Interviewer: The target is uroporphyrinogen-III synthase: MNQANQLVDLIRKYNGIPYVAPTIELRPCQNKKKILKILNRIFNTQIDYLIFKSVNAVFFFLSCLHSLHQKENFLKKLNKANIIAIGPKTNAELKNNGIMASLIPNKYNSEGIFETLKEKNLMGKIVVIPQPKKIRNSLAKKLRDFGAKVFTIPVYEITLPKDYFKVLTLIRDIINGKINIITFTSSSSAINLVRVARKNKLDIELRKSLNKCMIAVIGPVTQKTLENLGVKSNIIPKEYTIEAMINSLIKFLNQEREKD

The starting binder is a nanobody, with both chains numbered sequentially: QVQLQESGGGLVQPGGSLRLSCAASGRISDNYRMSWFRQAPGKEREFVATAFWNARVTFYADSVQGRFTVSRDNAKNTVYLQMNSLKPEDTAVYYCAIRNGSVDDGGKRYWGQGTQVTVSS

The two are predicted to dock like this:
């Protein structure tokens, strides 16, 4: 998963924004025994809904099944299941793996998935959601409240990069004014950056320096997270994708060059 | 609501230098952007340079890159245009502009009255 590289490539294509780096790392889930227990419970049922909330969820779920030698067995269980992709990019990843999504919601978020499913009879239905470890899942709670039996599968982790000193170097570069434009593609990246700074007693100085930067965020949740951290964001796209965020940033930078 | 005052124009020989100033007064938001435009006789107004607020993000027209430098004094709400290696082609009325408002929609742009720069050969 090279979303960070995709972001850097897009920024360079649109003329020289000097530095963007992720503050998080995605890892396959380490607890294979726990996942096998969940899969064994699922194998004794008929899956009614399989919900993918991201490209990463698809990639890590299928990689996890492969490493556990369960991919063929699980794919057989999907023959009558309704497969939901949160949006077109997630559906494209499924198609690349020979899987047809039966539903894509009108809104490409968890609320859109819930709105689509609340019109169904969920009582007693088996719902499977591959997701990151340690992520609060309000969709799962809402579906359970409507009578579904929901299995969440922790197929990857979001953690600090292996090289803690690279994150600390990024913090120092921000503080020293070497970084002029920063993008945040997730709330977790903002939270992790501040947590590393706090552990090193740099959080006040980082906050001051971030407010001197031009800040683009991928969406409203990330914007709110930055507000709670005392950081004002400047650019937010109408669609919550990396490309839309970068296009909004470039449009903002270019609008000052235009005559009225 | 926002008023701009340009100064620093004048007559200069080719290869010379001038420094323009633009002071903004009135209600100024934290995220204002200040720009320089110019209009030569018989031509449309064209972009010269922009300075963004709380960062050192600046942009220049290709025709002035390397010769002109924009800077700002946030305490005085003033932007400067240092013009070096001036050419007769730089002869124009130079306008200061400020965009003072929402980042999402660009906000309304306000223009100064302009200051004449003449580079005589």
């Amino acid at each position: 998963m090279n979303q960070a590289n995709q972001l850097v490539d897009l920024i360079r294509k649109y003329n020289g924004i000097p530095y963007v780096a992720p503050t998080i790392e995605l890892r396959p889930c380490q607890n294979k025994k726990k996942i096998l227990k969940i899969l064994n419970r699922i194998f004794n049922t008929q899956i009614d809904y399989l919900i993918f909330k991201s490209v990463n969820a698809v990639f890590f779920f299928l990689s996890c099944l492969h490493s556990l030698h369960q991919k063929e067995n699980f794919l057989k269980k999907l023959n009558k299941a309704n497969i939901i992709a949160i949006g077109p990019k997630t559906n494209a990843e499924l198609k690349n793996n020979g899987i047809m999504a039966s539903l894509i919601p009108n809104k490409y978020n968890s609320e859109g998935i819930f709105e689509t499913l609340k019109e169904k009879n969920l009582m007693g239905k088996i719902v499977v959601i591959p997701q990151p470890k340690k992520i609060r899942n309000s969709l799962a709670k809402k579906l359970r409240d409507f009578g579904a039996k929901v299995f969440t599968i922790p197929v990857y982790e979001i953690t600090l990069p292996k090289d803690y000193f690279k994150v600390l170097t990024l913090i120092r570069d921000i503080i020293n004014g070497k970084i002029n434009i920063i993008t945040f593609t997730s709330s977790s990246s903002a939270i992790n950056l501040v947590r590393v700074a706090r552990k090193n007693k740099l959080d006040i100085e980082l906050r001051k320096s971030l407010n001197k930067c031009m800040i683009a965020v991928i969406g409203p949740v990330t914007q709110k997270t930055l507000e709670n951290l005392g950081v004002k964001s400047n650019i937010i796209p109408k669609e919550y994708t990396i490309e839309a965020m970068i296009n909004s940033l470039i449009k903002f930078l270019n609008q000052e060059r235009e005559k009225d | 609501q926002v008023q701009l005052q340009e100064s620093g124009g004048g007559l200069v020989q080719p290869g010379g230098s001038l420094r323009l100033s633009c002071a903004a007064s009135g209600r100024i938001s934290d995220n204002y952007r200040m720009s320089w435009f110019r209009q030569a006789p018989g031509k449309e107004r064209e972009f010269v340079a922009t300075a963004f607020w709380n960062a050192r993000v600046t942009f220049y027209a290709d025709s002035v890159q390397g010769r002109f430098t924009v800077s700002r004094d946030n305490a005085k709400n003033t932007v400067y245009l240092q013009m070096n290696s001036l050419k007769p082609e730089d002869t124009a009325v130079y306008y200061c502009a400020i965009r003072n408002g929402s980042v999402d929609d660009g906000g309304k742009r306000y223009w100064g009255q302009g200051t004449q720069v003449t580079v005589s050969s």

Where do they meet?

Designer: Around the target's last helix and tail. Binder Arg33, Arg99 and Arg109 form salt bridges with target Glu256, while binder Phe52 rests on target Met214, Phe252 and Leu253. Every structure and binding effect here is a computer prediction, not a measurement.

Interviewer: The first round is V57I/V103S. Is it predicted to bind more tightly than the start?

Designer: Yes, more tightly. In CDR2, Val57 only grazes the target, whereas Ile57 settles against target Asn180, Ile181 and Met214. In CDR3, Ser103 gives up valine's contacts with target Asn234 and Phe252. Isoleucine's extra carbon plausibly fills space better, though neither edit is tested alone. This becomes the parent, the best design so far.

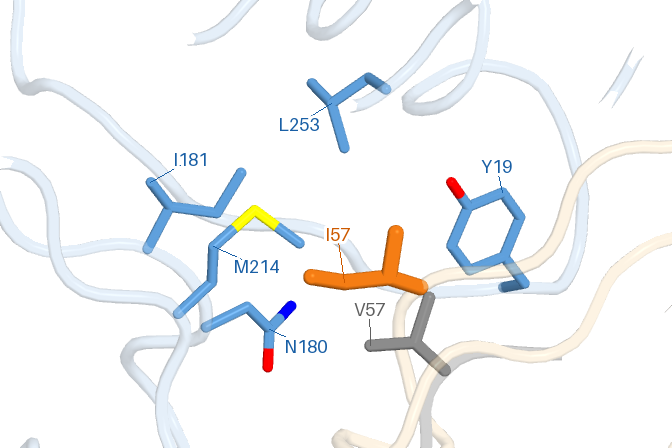
V57I near target Asn180, Ile181 and Met214, with the old side chain gray, the new orange and the target blue. Each close-up shows one of several predicted models, with close polar atoms joined by dashes; the description keeps to bonds found in a majority of the models.

Interviewer: Is R33L/F52K an improvement or a regression?

Designer: A large predicted regression, with no reliable placement on the target. Leucine cannot keep the salt bridge from CDR1's Arg33 to target Glu256, and lysine brings charge to the hydrophobic patch under CDR2's Phe52. Either could be responsible.

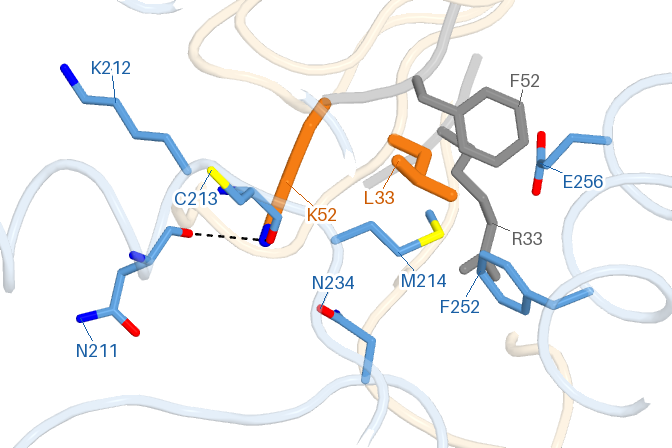
R33L/F52K with target Met214, Phe252 and Glu256.

Interviewer: What happens with R56Y/I57E?

Designer: Binding probably deteriorates sharply, and the pose is uncertain. The parent's Arg56, in CDR2, hydrogen-bonds to the backbone of target Gly177. Tyrosine may not reproduce that, and a charged Glu57 would be poorly suited to target Ile181 and Met214.

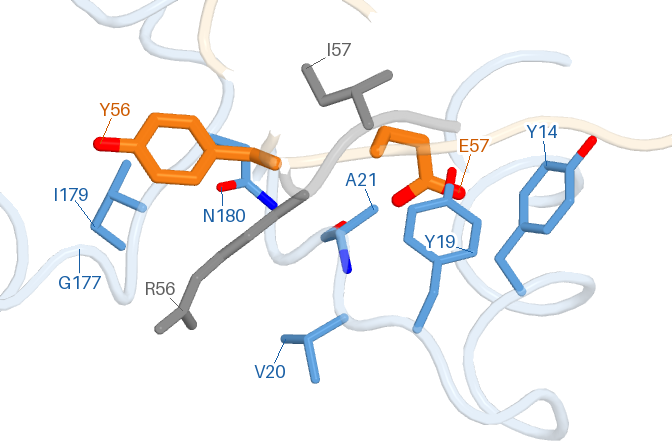
R56Y/I57E laid onto the parent's pose, near target Gly177 and Asn180.

Interviewer: Tighter or looser after R33K/N54H?

Designer: Looser, by prediction. Lys33 keeps the salt bridge to target Glu256 and adds a hydrogen bond to Gln255. But CDR2's Asn54 bonds to the backbone of target Asn180, and His54 merely brushes that loop. Binder Phe37 and Phe52 also lose contacts, so keeping the charge seems insufficient here.

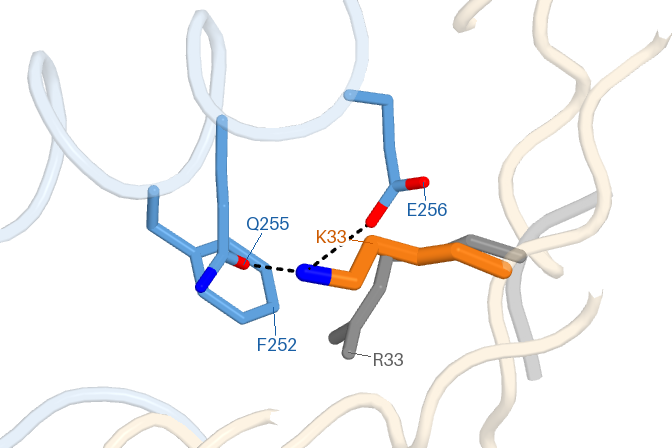
R33K with target Phe252, Gln255 and Glu256.

Interviewer: Claim: W53N/R56Y makes a better binder. Agree?

Designer: Disagree; it is predicted to bind worse, with no dependable pose. CDR2's Trp53 lies against target Met214, Asn234 and Phe252 and hydrogen-bonds to the backbone of Lys212 and Cys213. Asparagine is probably too small to cover that surface, and Arg56 is again replaced.

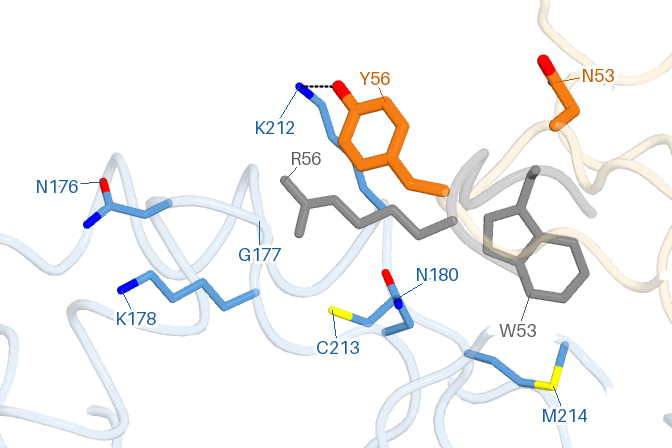
W53N/R56Y with target Gly177, Lys212, Cys213 and Met214.

Interviewer: True or false: S35N/R99F costs binding.

Designer: True, much is predicted to be lost, and the placement is unresolved. CDR1's Ser35 only skims target Glu256, but CDR3's Arg99 forms salt bridges with Glu256 and Asp260. Phenylalanine cannot pair with those acids, a likely cause, though Asn35 may contribute.

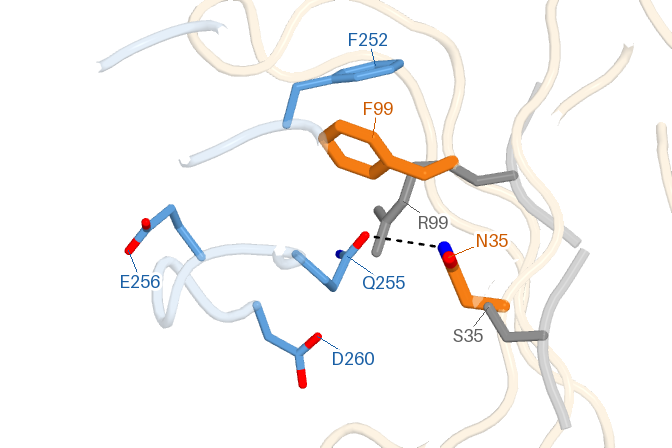
S35N/R99F with target Glu256 and Asp260.

Interviewer: Does N31Y/S102G bind more tightly than the parent?

Designer: Yes, in the prediction. CDR1's Asn31 hardly reaches the target, while the longer Tyr31 leans on target Lys232 and hydrogen-bonds to the backbone of Asn211. In CDR3, Gly102 makes light contact where serine had nothing steady, and Ser103 gains a backbone bond to target Asn234, perhaps through glycine's flexibility. Both edits enter the parent.

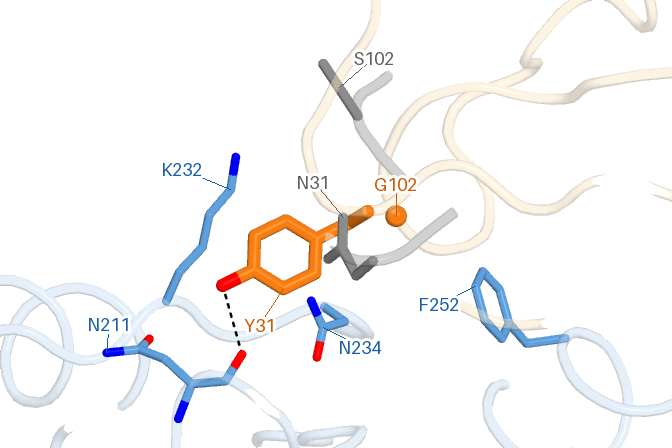
N31Y/S102G with target Asn211, Lys232, Asn234 and Phe252.

Interviewer: G102R/R109Y: improvement or regression?

Designer: A steep computed regression, leaving no trustworthy pose. CDR3's Arg109 pairs with target Glu256 and Asp260 and bonds to the backbone of Glu256 and Glu258. Tyrosine removes that charge, and arginine at 102 may crowd the loop.

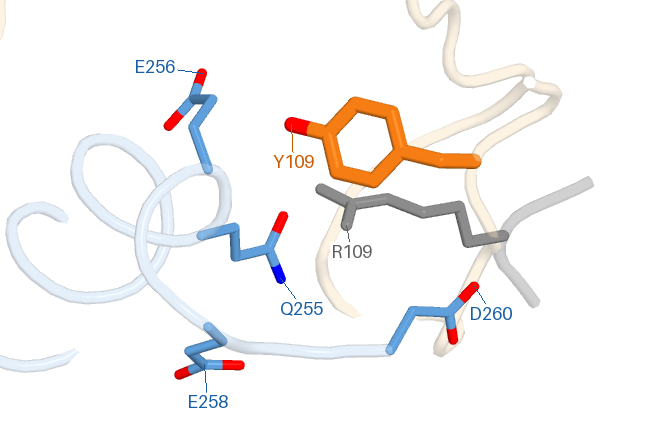
R109Y with target Glu256, Glu258 and Asp260.

Interviewer: What does A55P/G106H do to binding?

Designer: It probably improves, and both edits are kept. Neither binder position, 55 in CDR2 or 106 in CDR3, touches the target steadily before or after. Binder Arg109 regains some packing against target Glu256, but the contacts don't really explain the gain.

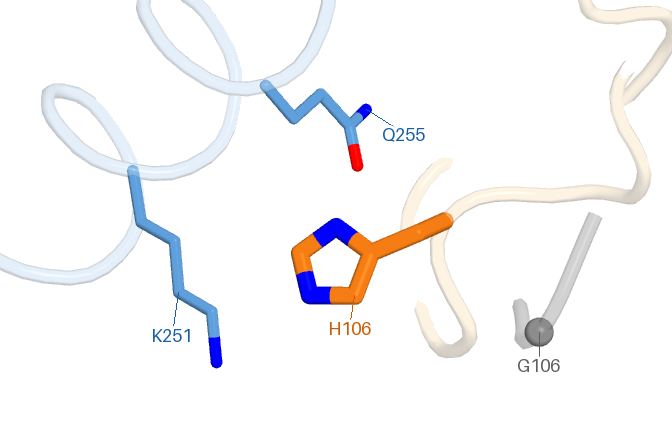
G106H near target Lys251 and Gln255, with the old binder laid onto the new pose.

Interviewer: Tighter or looser with I57N/F59Y?

Designer: Predicted much looser. Asn57 still meets target Asn180 but loses Ile181 and Met214, suggesting that spot favors a hydrocarbon. Nearby in CDR2, Tyr59 keeps phenylalanine's contact with target Leu253 but loses Tyr14.

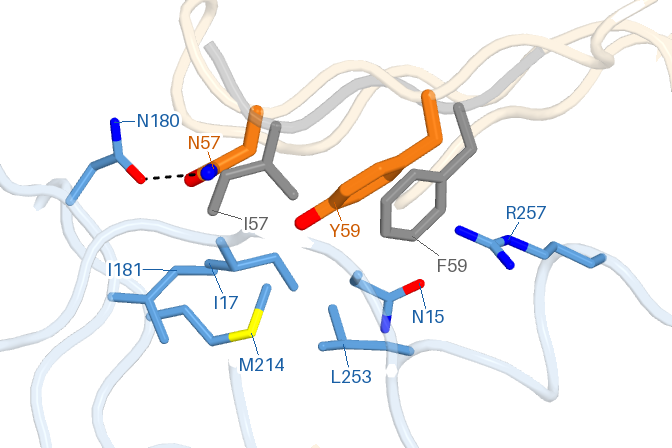
I57N/F59Y with target Asn180, Ile181, Met214 and Leu253.

Interviewer: Claim: S35T/T50P beats the parent. Agree?

Designer: Agree, it is modelled to bind better. Thr35 hydrogen-bonds to target Glu256, which serine only skims; perhaps the added methyl orients the hydroxyl. CDR2's Pro50 sits against Glu256 as threonine does. Framework Trp111 now contacts target Lys259 and binder Arg99 bonds to the backbone of Asp260, though Ser103 loses its backbone bond. This is the new parent.

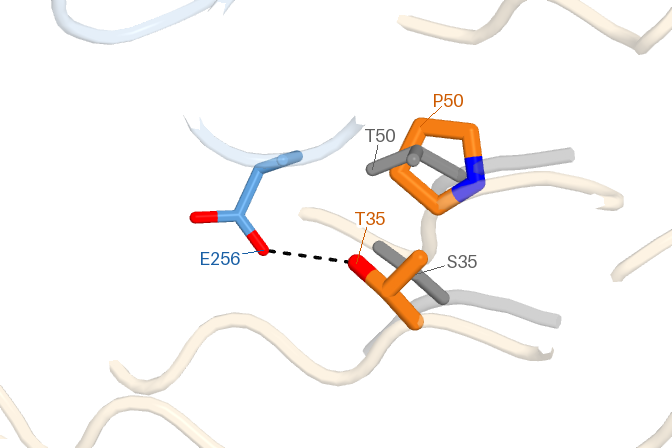
S35T/T50P around target Glu256.

Interviewer: True or false: T35I/I57F costs binding.

Designer: True, with a heavy predicted loss and no credible pose. Ile35 has no hydroxyl for target Glu256, and Phe57, although hydrophobic, may be too bulky beside target Ile181 and Met214.

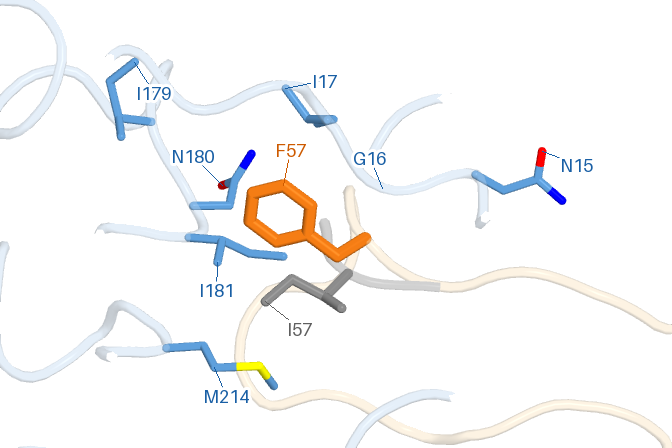
I57F laid onto the parent's pose, near target Asn180, Ile181 and Met214.

Interviewer: Does T35V/F59H bind more tightly?

Designer: No, less tightly, as computed. Valine has threonine's shape without its hydroxyl, and the bond to target Glu256 disappears. His59 adds a hydrogen bond to target Arg257, which phenylalanine only rests against, but binder Phe37, Pro50 and Trp111 each lose a contact. The missing hydroxyl is a reasonable suspect.

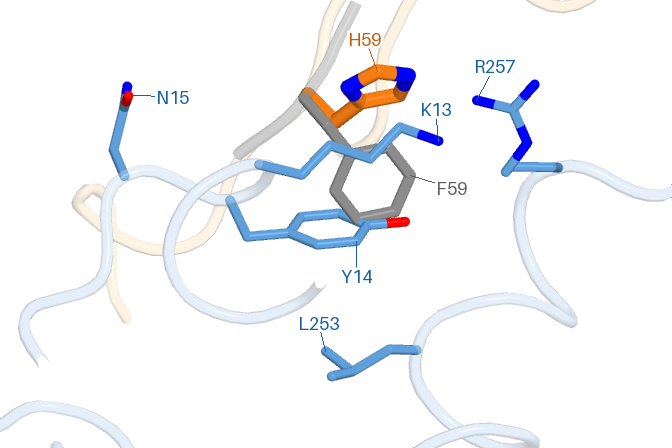
F59H with target Tyr14, Asn15 and Arg257.

Interviewer: Is Y31L/R109N an improvement or a regression?

Designer: A major predicted regression, and the binder cannot be placed reliably. Leucine lacks the hydroxyl that Tyr31 offers the backbone of target Asn211. Asparagine is short and neutral, so it cannot replace Arg109's salt bridge to target Glu256.

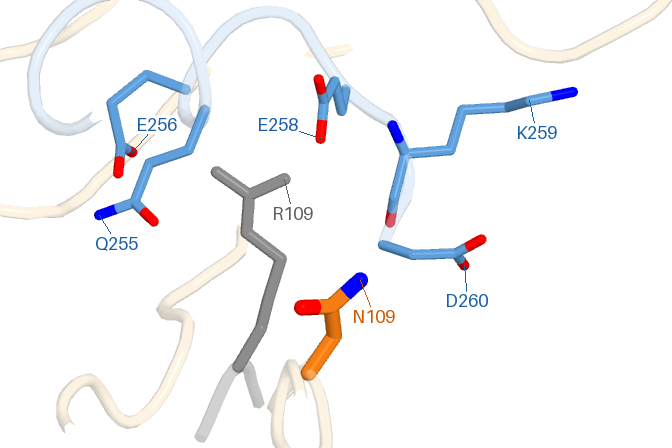
R109N laid onto the parent's pose, near target Glu256, Glu258 and Asp260.

Interviewer: What happens with T35Y/W53F?

Designer: Binding probably deteriorates badly, with the pose unsettled. Tyr35 has a hydroxyl but may be too large for threonine's place beside target Glu256. Phe53 stays aromatic but lacks the ring NH that Trp53 can donate to the backbone of target Cys213.

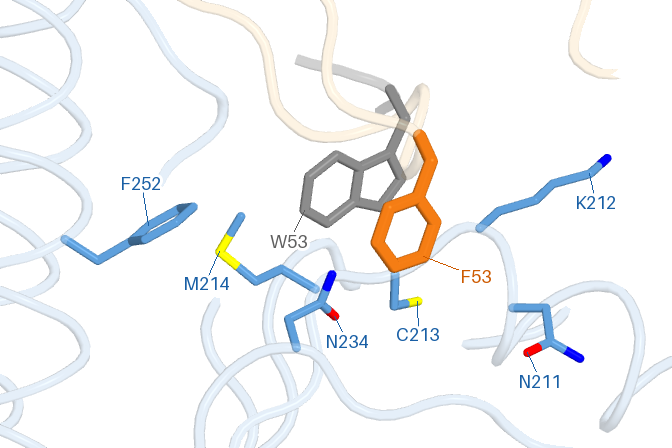
W53F with target Cys213, Met214, Asn234 and Phe252.

Interviewer: Which design comes out best?

Designer: The parent formed by S35T/T50P, carrying N31Y/S35T/T50P/A55P/V57I/S102G/V103S/G106H. It is predicted to bind far better than the start, with a confidently modelled interface: QVQLQESGGGLVQPGGSLRLSCAASGRISDYYRMTWFRQAPGKEREFVAPAFWNPRITFYADSVQGRFTVSRDNAKNTVYLQMNSLKPEDTAVYYCAIRNGGSDDHGKRYWGQGTQVTVSS

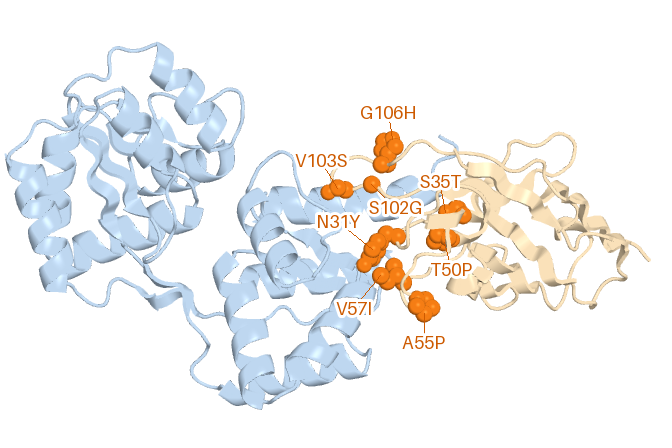
The final complex, target pale blue and binder pale orange, with side chains that differ from the start as orange spheres.

Interviewer: So what does this target want?

Designer: The predictions favor surrounding target Glu256 with binder arginines at 33, 99 and 109 and a small hydroxyl-bearing threonine at 35. They favor Phe52 and Trp53 over target Met214 and Phe252, and a medium-sized hydrophobe, Ile57, against Ile181 and Met214. At the edges, binder Tyr31, Asn54 and Arg56 supply hydrogen bonds to target backbone, and Phe59 is preferred as it stands.

They disfavor neutralizing the arginines around Glu256, shrinking Trp53, putting polar or bulky residues at 57, and giving 35 a larger or nonpolar side chain. Because every round pairs two edits, each single-position preference remains an inference.